How can a small protein grip a surface where charged side chains, most of them acidic, lie among exposed aromatic rings and methionines? This is the problem that a DUF4240 domain-containing protein from Micrococcaceae poses for a 64-residue minibinder with two helices.

Target sequence: MDDDRFWHIIDQSGSSAGGSVEDQTGSLTATLAGLTAQEIAAFDVAFAAHRDELYSWDLWGAAYLLMGGCSDDCFTDFRSWVIAQGQDYFEAVKSDPQALADGRLKDAGQVAEAELLSYVAMDVYVEATGREIFMDYGSRPGAEIAAEPTGQEWDEDDEDALRARYPKLNPLPYW

Starting binder: MVNRREPLTESEKELLEILIEISMILLELIEEAKNSGNSEETKILKAIYKFVMIKVYKLLMRMR

Folding the sequences together gives this model.
């Protein structure tokens, strides 16, 4: 799936949803259900590829500070949440993680909802075909993707250094 | 806590294979429940299927 079509689908799902990731998941489901099985699988591949573009120590450090800790699983869902915000936000955050200072992320529930959004193509594919994408395309097993985050690793035990790296970011309330 | 992405262990690879086999059985059971018109069984089986597949998807994401 080409990038312009991918982002059109994402941006349309966000503008239809009234700002909640849960409503966005429903809108995306309806859009993908109108596509062919091949197009649904291509959307999943594109979603995973864009999530991989965000696999950096710089962004992970920002997520870690905001979330009060962030495992690899948390960071996967966090990156899905960034994609869900649309192309402009994705590009801004990829370029400078301090773009996250805009207060759009308000609580950990938004990140948890984005995990479910990241499964929509898989769910629609199963409903349409009775099979999983990886059973037909093998796109997950043995796929070549980045093994390590890009950029400079940080020390999770040095909170002062981490805060100094992101002076505009504040942790979410009530962590 | 930051946990670096790690390759699957041999035990985790075996778990993934078993979970995929279970998922295929669950898809057959879902189809049978739907064909029998058993909407309560269909709902339960779909919930179990989703739970299994969340673990499958997480393991597949670590196969980098």
């Amino acid at each position: 799936m080409d990038d312009d079509r991918f982002w059109h689908i994402i941006d349309q799902s966000g503008s239809s949803a009234g700002g909640s990731v849960e409503d966005q998941t429903g809108s995306l489901t309806a859009t993908l259900a109108g596509l062919t099985a091949q197009e649904i699988a291509a959307f999943d591949v594109a979603f995973a590829a864009h999530r991989d573009e965000l696999y950096s120590w710089d962004l992970w450090g920002a997520a870690y500070l905001l979330m009060g800790g962030c495992s690899d699983d948390c960071f996967t869902d966090f990156r899905s949440w960034v994609i869900a915000q649309g192309q402009d936000y994705f590009e801004a955050v990829k370029s400078d993680p301090q773009a996250l200072a805009d207060g759009r992320l308000k609580d950990a529930g938004q990140v948890a909802e984005a995990e479910l959004l990241s499964y929509v193509a898989m769910d629609v594919y199963v409903e349409a075909t009775g099979r999983e994408i990886f059973m037909d395309y093998g796109s997950r097993p043995g796929a070549e993707i980045a093994a390590e985050p890009t950029g400079q690793e940080w020390d999770e035990d040095d909170e002062d250094a981490l805060r100094a790296r992101y002076p505009k970011l504040n942790p979410l309330p009530y962590w | 806590m930051v946990n670096r992405r790690e390759p699957l262990t041999e035990s985790e690879k075996e778990l993934l294979e078993i979970l995929i086999e279970i998922s295929m059985i669950l898809l057959e059971l879902i189809e049978e429940a739907k064909n029998s018109g058993n909407s309560e069984e269909t709902k339960i089986l779909k919930a179990i299927y989703k739970f299994v597949m969340i673990k499958v998807y997480k393991l597949l994401m670590r196969m980098r």

All structures and effects here come from comparing computed predictions, and none is measured. Mutations always refer to the binder, and each variant is compared with the parent sequence, the best design so far.

## Variant 1

Loop residue Arg4 touches target Trp57 and pairs with target Glu153, while Leu60 in helix 2 rests on target Phe134. Is p.Arg4Glu with p.Leu60His beneficial, detrimental or neutral?

Result: Strongly detrimental, by prediction. No reliable complex emerges. Placing an acid near target Glu153 may cause repulsion, though the two mutations cannot be separated.

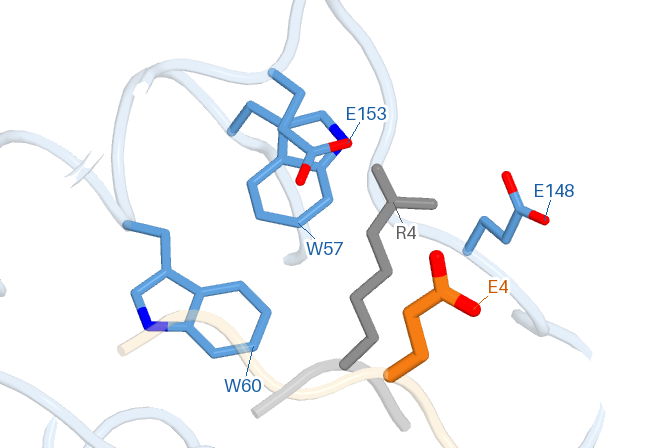
The p.Arg4Glu site with target Trp57 and Glu153; the old side chain is gray, the new one orange and target residues blue. Dashes in these pictures mark polar contacts in a single prediction; only those that persist from model to model count as bonds in the text.

## Variant 2

Ile20 (helix 1) and Val56 (helix 2) both touch target Phe134, and Lys58 (helix 2) pairs with target Glu115. Is binding preserved with p.Ile20Val, p.Val56Tyr and p.Lys58Tyr?

Result: No, predicted binding is greatly reduced. The binder cannot be placed with confidence, perhaps because it gives up a salt bridge while disturbing a hydrophobic patch.

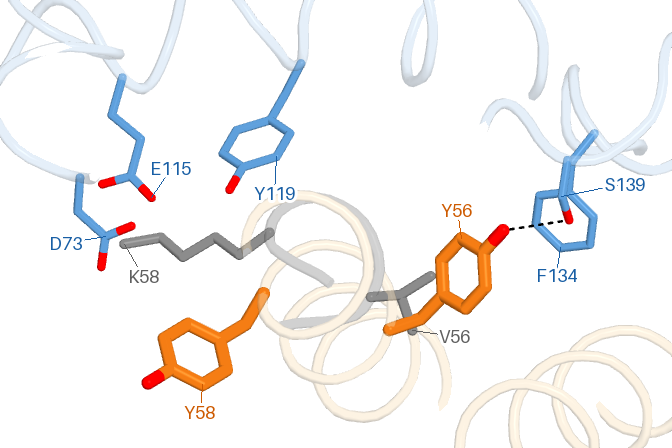
Mutations p.Val56Tyr and p.Lys58Tyr, with target Glu115 and Phe134.

## Variant 3

Loop residue Val2 touches target Trp57, Trp60, Trp154 and Glu156. Binder Tyr49 (helix 2) hydrogen-bonds to target Glu132, and loop residue Met63 has no stable partner. Are p.Val2Pro, p.Tyr49Arg and p.Met63Glu an upgrade?

Result: Yes, a large predicted upgrade, and all three carry forward. Arg49 forms salt bridges with target Asp123 and Glu132, while binder Pro2 keeps the three tryptophan contacts. Better charge pairing and a stiffer loop may both contribute.

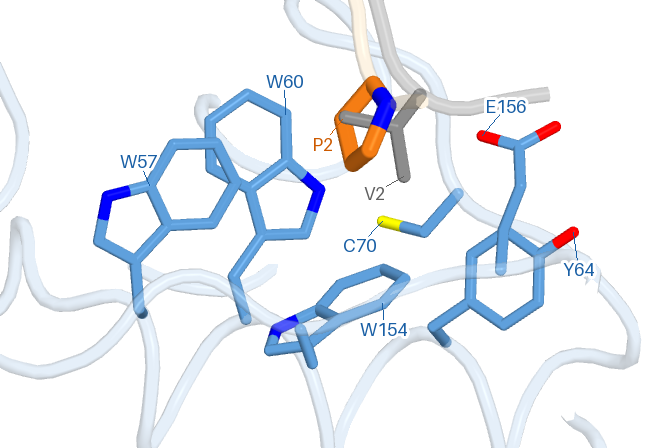
Mutation p.Val2Pro, with target Trp57, Trp60 and Trp154.

## Variant 4

Arg49 bridges two target acids. At the binder's ends, Met1 contacts target Glu153 and Glu156, and Arg64 touches target Ala147. Are p.Met1Leu, p.Arg49Glu and p.Arg64Lys expected to enhance or reduce affinity?

Result: They are expected to reduce it. Glu49 sits near target Glu132, probably turning attraction into repulsion. Binder Lys64 touches target Ala143 instead.

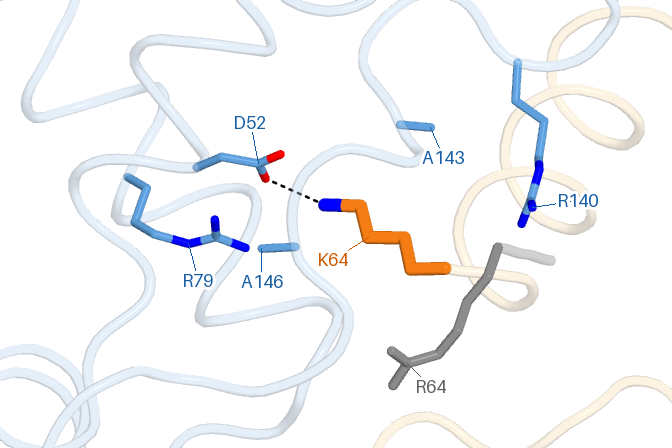
Mutation p.Arg64Lys with target Ala143, the old binder overlaid on the new pose.

## Variant 5

Loop residue Arg5 lies near target Arg79, and binder Lys58 pairs with target Glu115. Met61 in helix 2 grazes target Arg51, Thr76 and Ile145. Which label fits p.Arg5Phe, p.Lys58Tyr and p.Met61Asp: beneficial, detrimental or neutral?

Result: Detrimental, by a wide predicted margin. Neither new ring finds a lasting partner, the binder shifts, and its Pro2 leaves target Trp57 and Trp60. Losing the salt bridge may contribute.

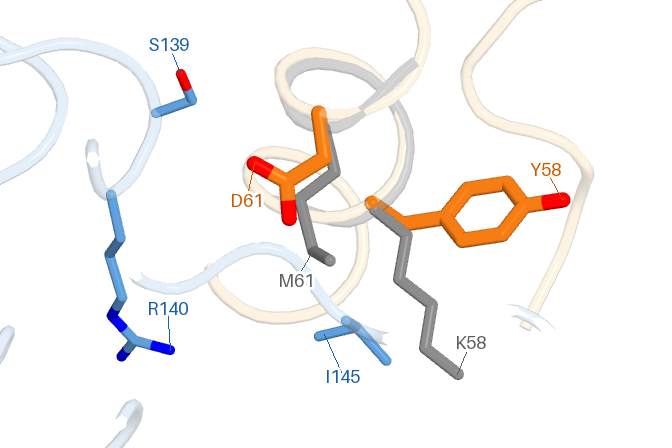
Mutations p.Met61Asp and p.Lys58Tyr with target Ser139, Arg140 and Ile145, the old binder overlaid on the new pose.

## Variant 6

In the binder's opening loop, Met1 contacts target Glu153 and Glu156, while Asn3 brushes target Trp60 and Asp72. Is binding preserved with p.Met1Phe and p.Asn3Gln?

Result: Yes, predicted binding is essentially preserved, and the parent sequence stays. Phe1 touches target Glu156 and makes a backbone hydrogen bond to target Tyr64, apparently an even trade. Binder Gln3 remains peripheral.

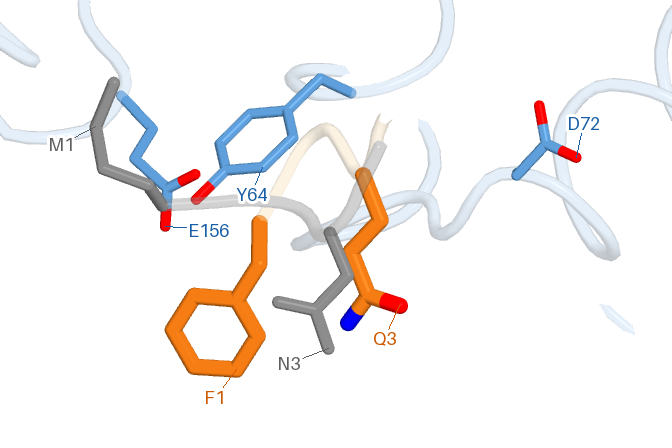
Mutations p.Met1Phe and p.Asn3Gln with target Tyr64, Asp72 and Glu156, the old binder overlaid on the new pose.

## Variant 7

Leu27 in helix 1 lies against target Arg131 and Met135, while binder Arg49 bridges target Asp123 and Glu132. Is p.Leu27Trp with p.Arg49Val an upgrade?

Result: No, a steep predicted downgrade, with no dependable binding arrangement. Valine cannot form the salt bridges, and tryptophan may be too bulky.

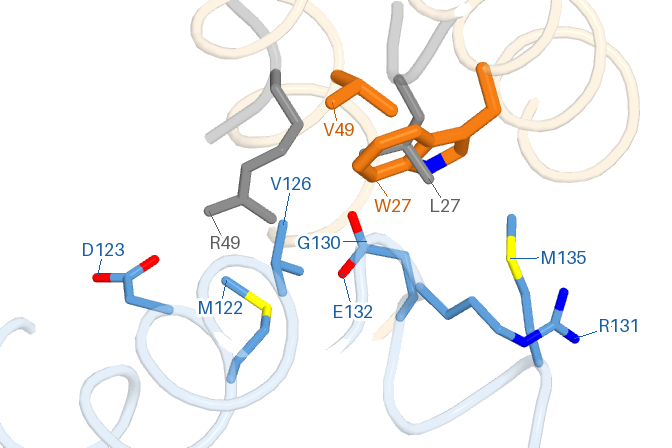
Mutations p.Leu27Trp and p.Arg49Val, with target Asp123, Arg131 and Glu132.

## Variant 8

Tyr57 in helix 2 touches target Tyr119, Met122 and Arg140. Binder Leu27 meets target Arg131 and Met135, and binder Lys58 pairs with target Glu115. Should p.Leu27Ile, p.Tyr57Phe and p.Lys58Asn enhance or reduce affinity?

Result: They are expected to reduce it sharply. Ile27 and Phe57 still lie against the target, but Asn58 has no regular partner, making the lost salt bridge a plausible cause.

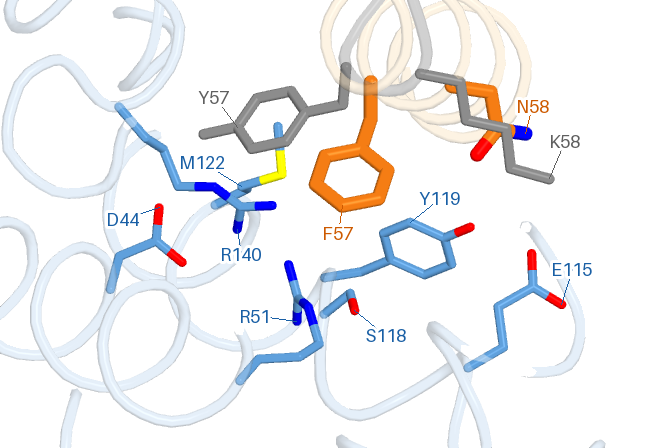
Mutations p.Tyr57Phe and p.Lys58Asn, with target Glu115, Tyr119 and Met122.

## Variant 9

Binder Met1 still contacts target Glu153 and Glu156, and binder Asn3 skims target Trp60 and Asp72. Is p.Met1Gly with p.Asn3Asp beneficial, detrimental or neutral?

Result: Beneficial in the prediction, so both join the parent sequence. Gly1 makes little contact, while Asp3 touches target Ser71 and bonds backbone to backbone with target Asp72. The loop may simply settle better.

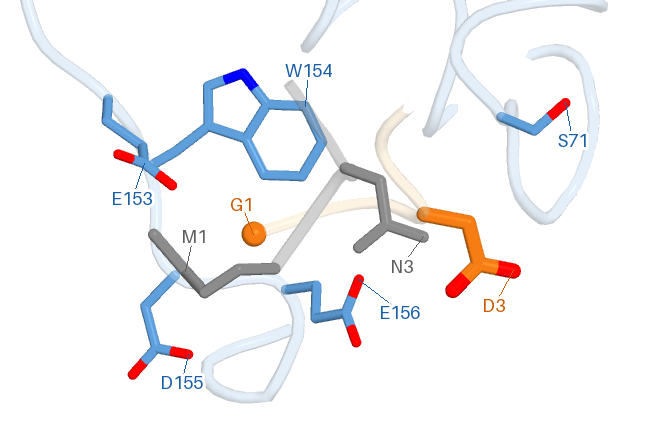
Mutations p.Met1Gly and p.Asn3Asp, with target Ser71 and Glu156.

## Variant 10

In helix 2, Arg49 and Lys50 both pair with target Asp123, the arginine also with target Glu132. Binder Leu27 touches target Arg131 and Met135. Does binding survive p.Leu27Met, p.Arg49Leu and p.Lys50Gln?

Result: No, it is predicted to fall greatly, and no convincing complex forms. Removing two positive charges opposite these acids is the likely cost.

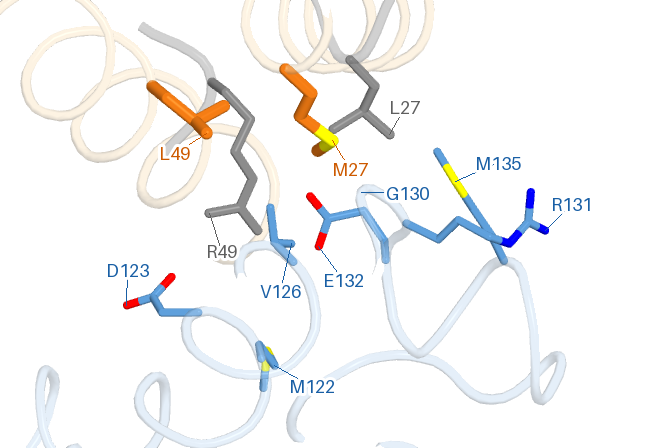
Mutations p.Leu27Met and p.Arg49Leu, with target Asp123, Glu132 and Met135.

## Variant 11

Along helix 2, Glu41 has no consistent contact, Met53 touches target Met122, Glu132 and Phe134, and Leu60 now only grazes target Arg140. Are p.Glu41Lys, p.Met53Ala and p.Leu60Gln an upgrade?

Result: Yes, a predicted upgrade, and all are kept. Binder Ala53 still touches target Met122, binder Gln60 meets target Ser139, and binder Ser23 reaches target Phe134. Reduced bulk may improve the fit, and Lys41 may complement the acidic target from a distance.

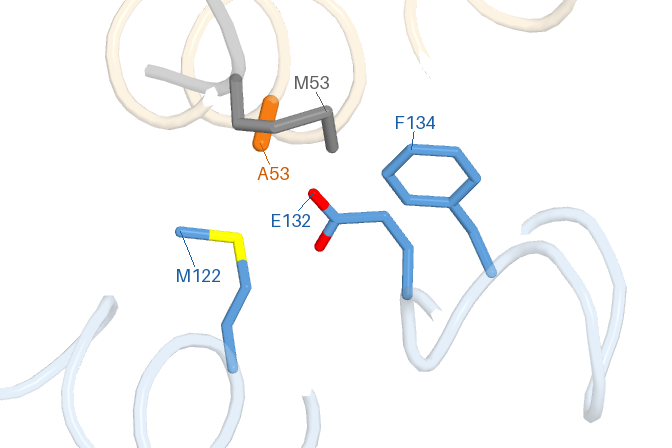
Mutation p.Met53Ala, with target Met122, Glu132 and Phe134.

## Variant 12

Pro2 touches three target tryptophans, Arg49 bridges two target acids, and Gln60 meets target Ser139. Are p.Pro2Ala, p.Arg49Gly and p.Gln60Asn expected to be affinity-enhancing or affinity-reducing?

Result: Expected to be strongly reducing. Ala2 and Asn60 gain backbone hydrogen bonds to the target, but these apparently cannot offset the two salt bridges that Gly49 lacks.

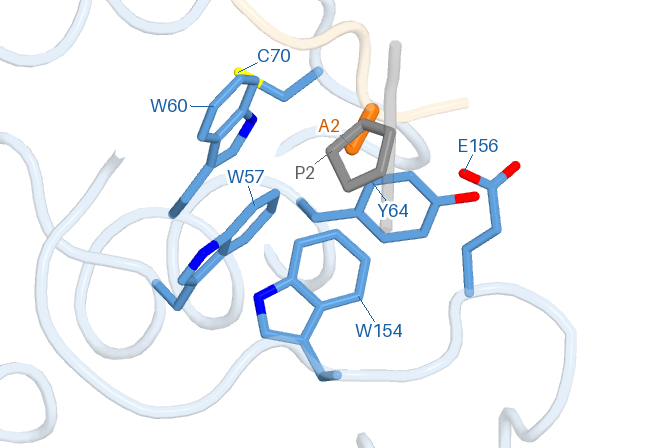
Mutation p.Pro2Ala, with target Trp57, Trp60 and Trp154.

## Variant 13

Binder Arg4 now touches target Trp57, Trp60 and Pro149 and pairs with target Glu148. Binder Glu63 brushes target Ser139. Is p.Arg4Lys with p.Glu63Asn beneficial, detrimental or neutral?

Result: Neutral by prediction, so neither is adopted. Lys4 reproduces the packing and salt bridge, suggesting that either long cation serves. Asn63 gives up only a marginal contact.

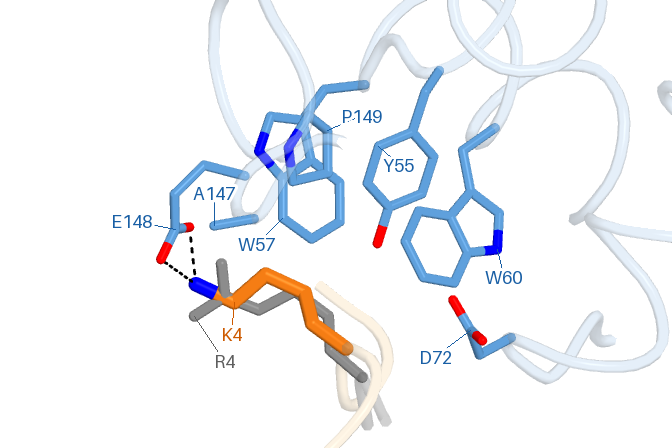
Mutation p.Arg4Lys, with target Trp57, Glu148 and Pro149.

## Variant 14

Met24 in helix 1 touches target Met135, binder Val56 meets target Phe134, and binder Arg49 bridges target Asp123 and Glu132. Is binding preserved with p.Met24Leu, p.Arg49Lys and p.Val56Phe?

Result: No, modelled binding is much reduced. Leu24 and Phe56 keep their partners, but Lys49 pairs only with target Glu132. Arginine's broad guanidinium group may span both acids better, though added bulk at position 56 could also matter.

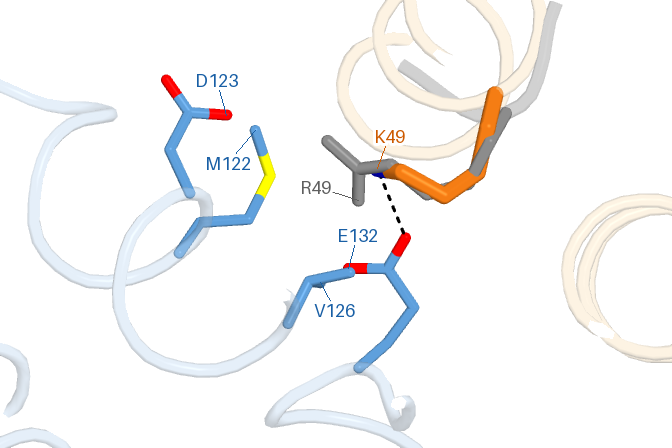
Mutation p.Arg49Lys, with target Asp123 and Glu132.

## Variant 15

Pro2 rests on the target tryptophans. In helix 1, Glu10 has no settled partner and Leu27 touches target Arg131 and Met135. Are p.Pro2Ile, p.Glu10Pro and p.Leu27Glu an upgrade?

Result: No, a predicted downgrade. Ile2 keeps the tryptophans and Glu27 pairs with target Arg131, but binder Arg49 loses both salt bridges, which probably outweighs the gain. Proline may also strain the helix.

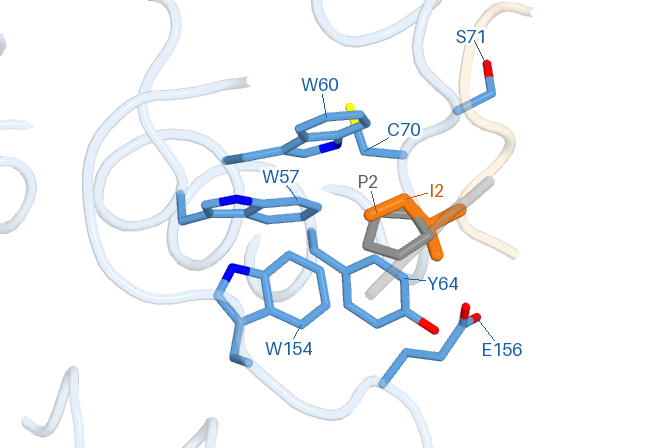
Mutation p.Pro2Ile, with target Trp57, Trp60 and Trp154.

## Variant 16

Binder Met24 and Leu27 both touch target Met135, the leucine also target Arg131. Should p.Met24Ser with p.Leu27Tyr enhance or reduce affinity?

Result: A large reduction is expected. Ser24 scarcely reaches target Met135, and Tyr27 lies against target Gly130 and Arg131. Losing both contacts with the methionine may be responsible.

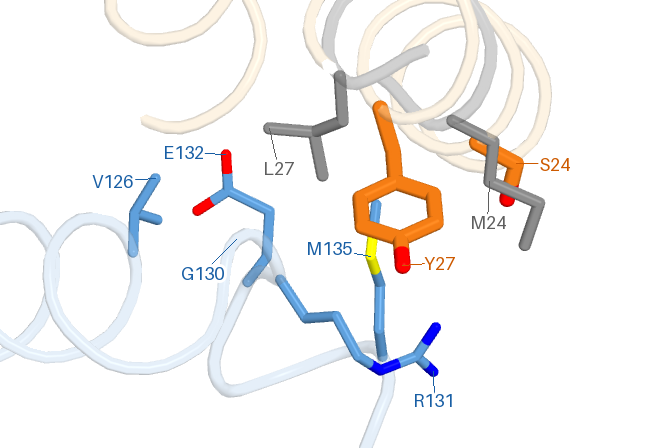
Mutations p.Leu27Tyr and p.Met24Ser, with target Gly130, Arg131 and Met135.

## Variant 17

Binder Met24 touches target Met135, and binder Arg64 touches target Ile145. Binder Tyr57 hydrogen-bonds to target Arg51 and rests on target Ser118 and Tyr119. Are p.Met24Gly, p.Tyr57Lys and p.Arg64Tyr beneficial, detrimental or neutral?

Result: Predicted to be beneficial, and all are kept. Lys57 retains target Tyr119 and gains a salt bridge to target Asp44, a plausible source of improvement. Binder Tyr64 touches target Ala147. Gly24 makes little contact, suggesting that position 24 can shrink while binder Leu27 still covers target Met135.

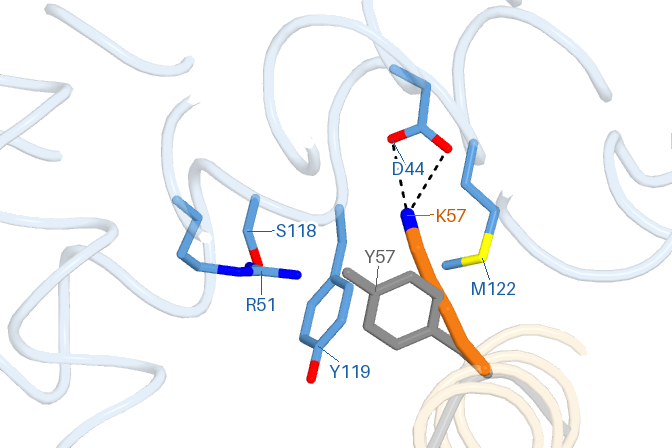
Mutation p.Tyr57Lys, with target Asp44, Arg51 and Tyr119.

## What does this target want from a binder?

Variant 17 is the best design overall and is predicted to bind far better than the start. It also carries the mutations of variants 3, 9 and 11.

Final binder: GPDRREPLTESEKELLEILIEISGILLELIEEAKNSGNSEKTKILKAIRKFVAIKVKKLQMREY

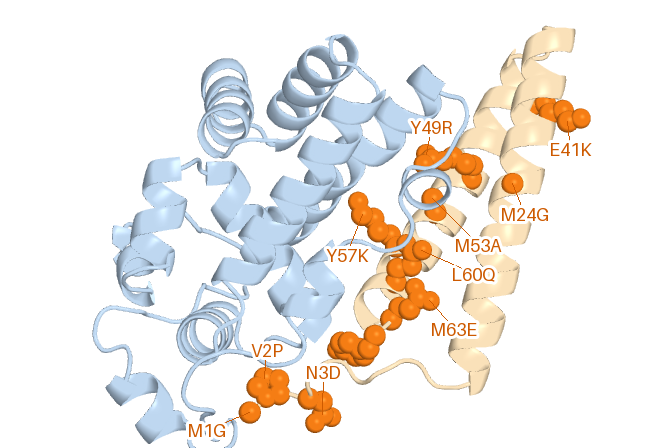
The final complex, with the target pale blue, the binder pale orange and side chains that differ from the start as orange spheres.

Every variant combines mutations, so individual roles remain inferences. The predictions favor a positively charged face on helix 2: Arg49 between target Asp123 and Glu132, Lys46 at target Glu127, Lys50 at target Asp123, Lys57 at target Asp44 and Lys58 at target Glu115.

They also favor modestly sized side chains on the hydrophobic patches. Binder Pro2 meets the target tryptophans, binder Leu27 covers target Met135, binder Ile20, Ser23 and Val56 surround target Phe134, and binder Ala53 and Ile54 rest on target Met122 and Tyr119. Binder position 4 accepts arginine or lysine.

The predictions disfavor variants that replace binder Arg49, even with lysine, remove the charge at position 58, swap out Leu27 or put an aromatic ring at position 56.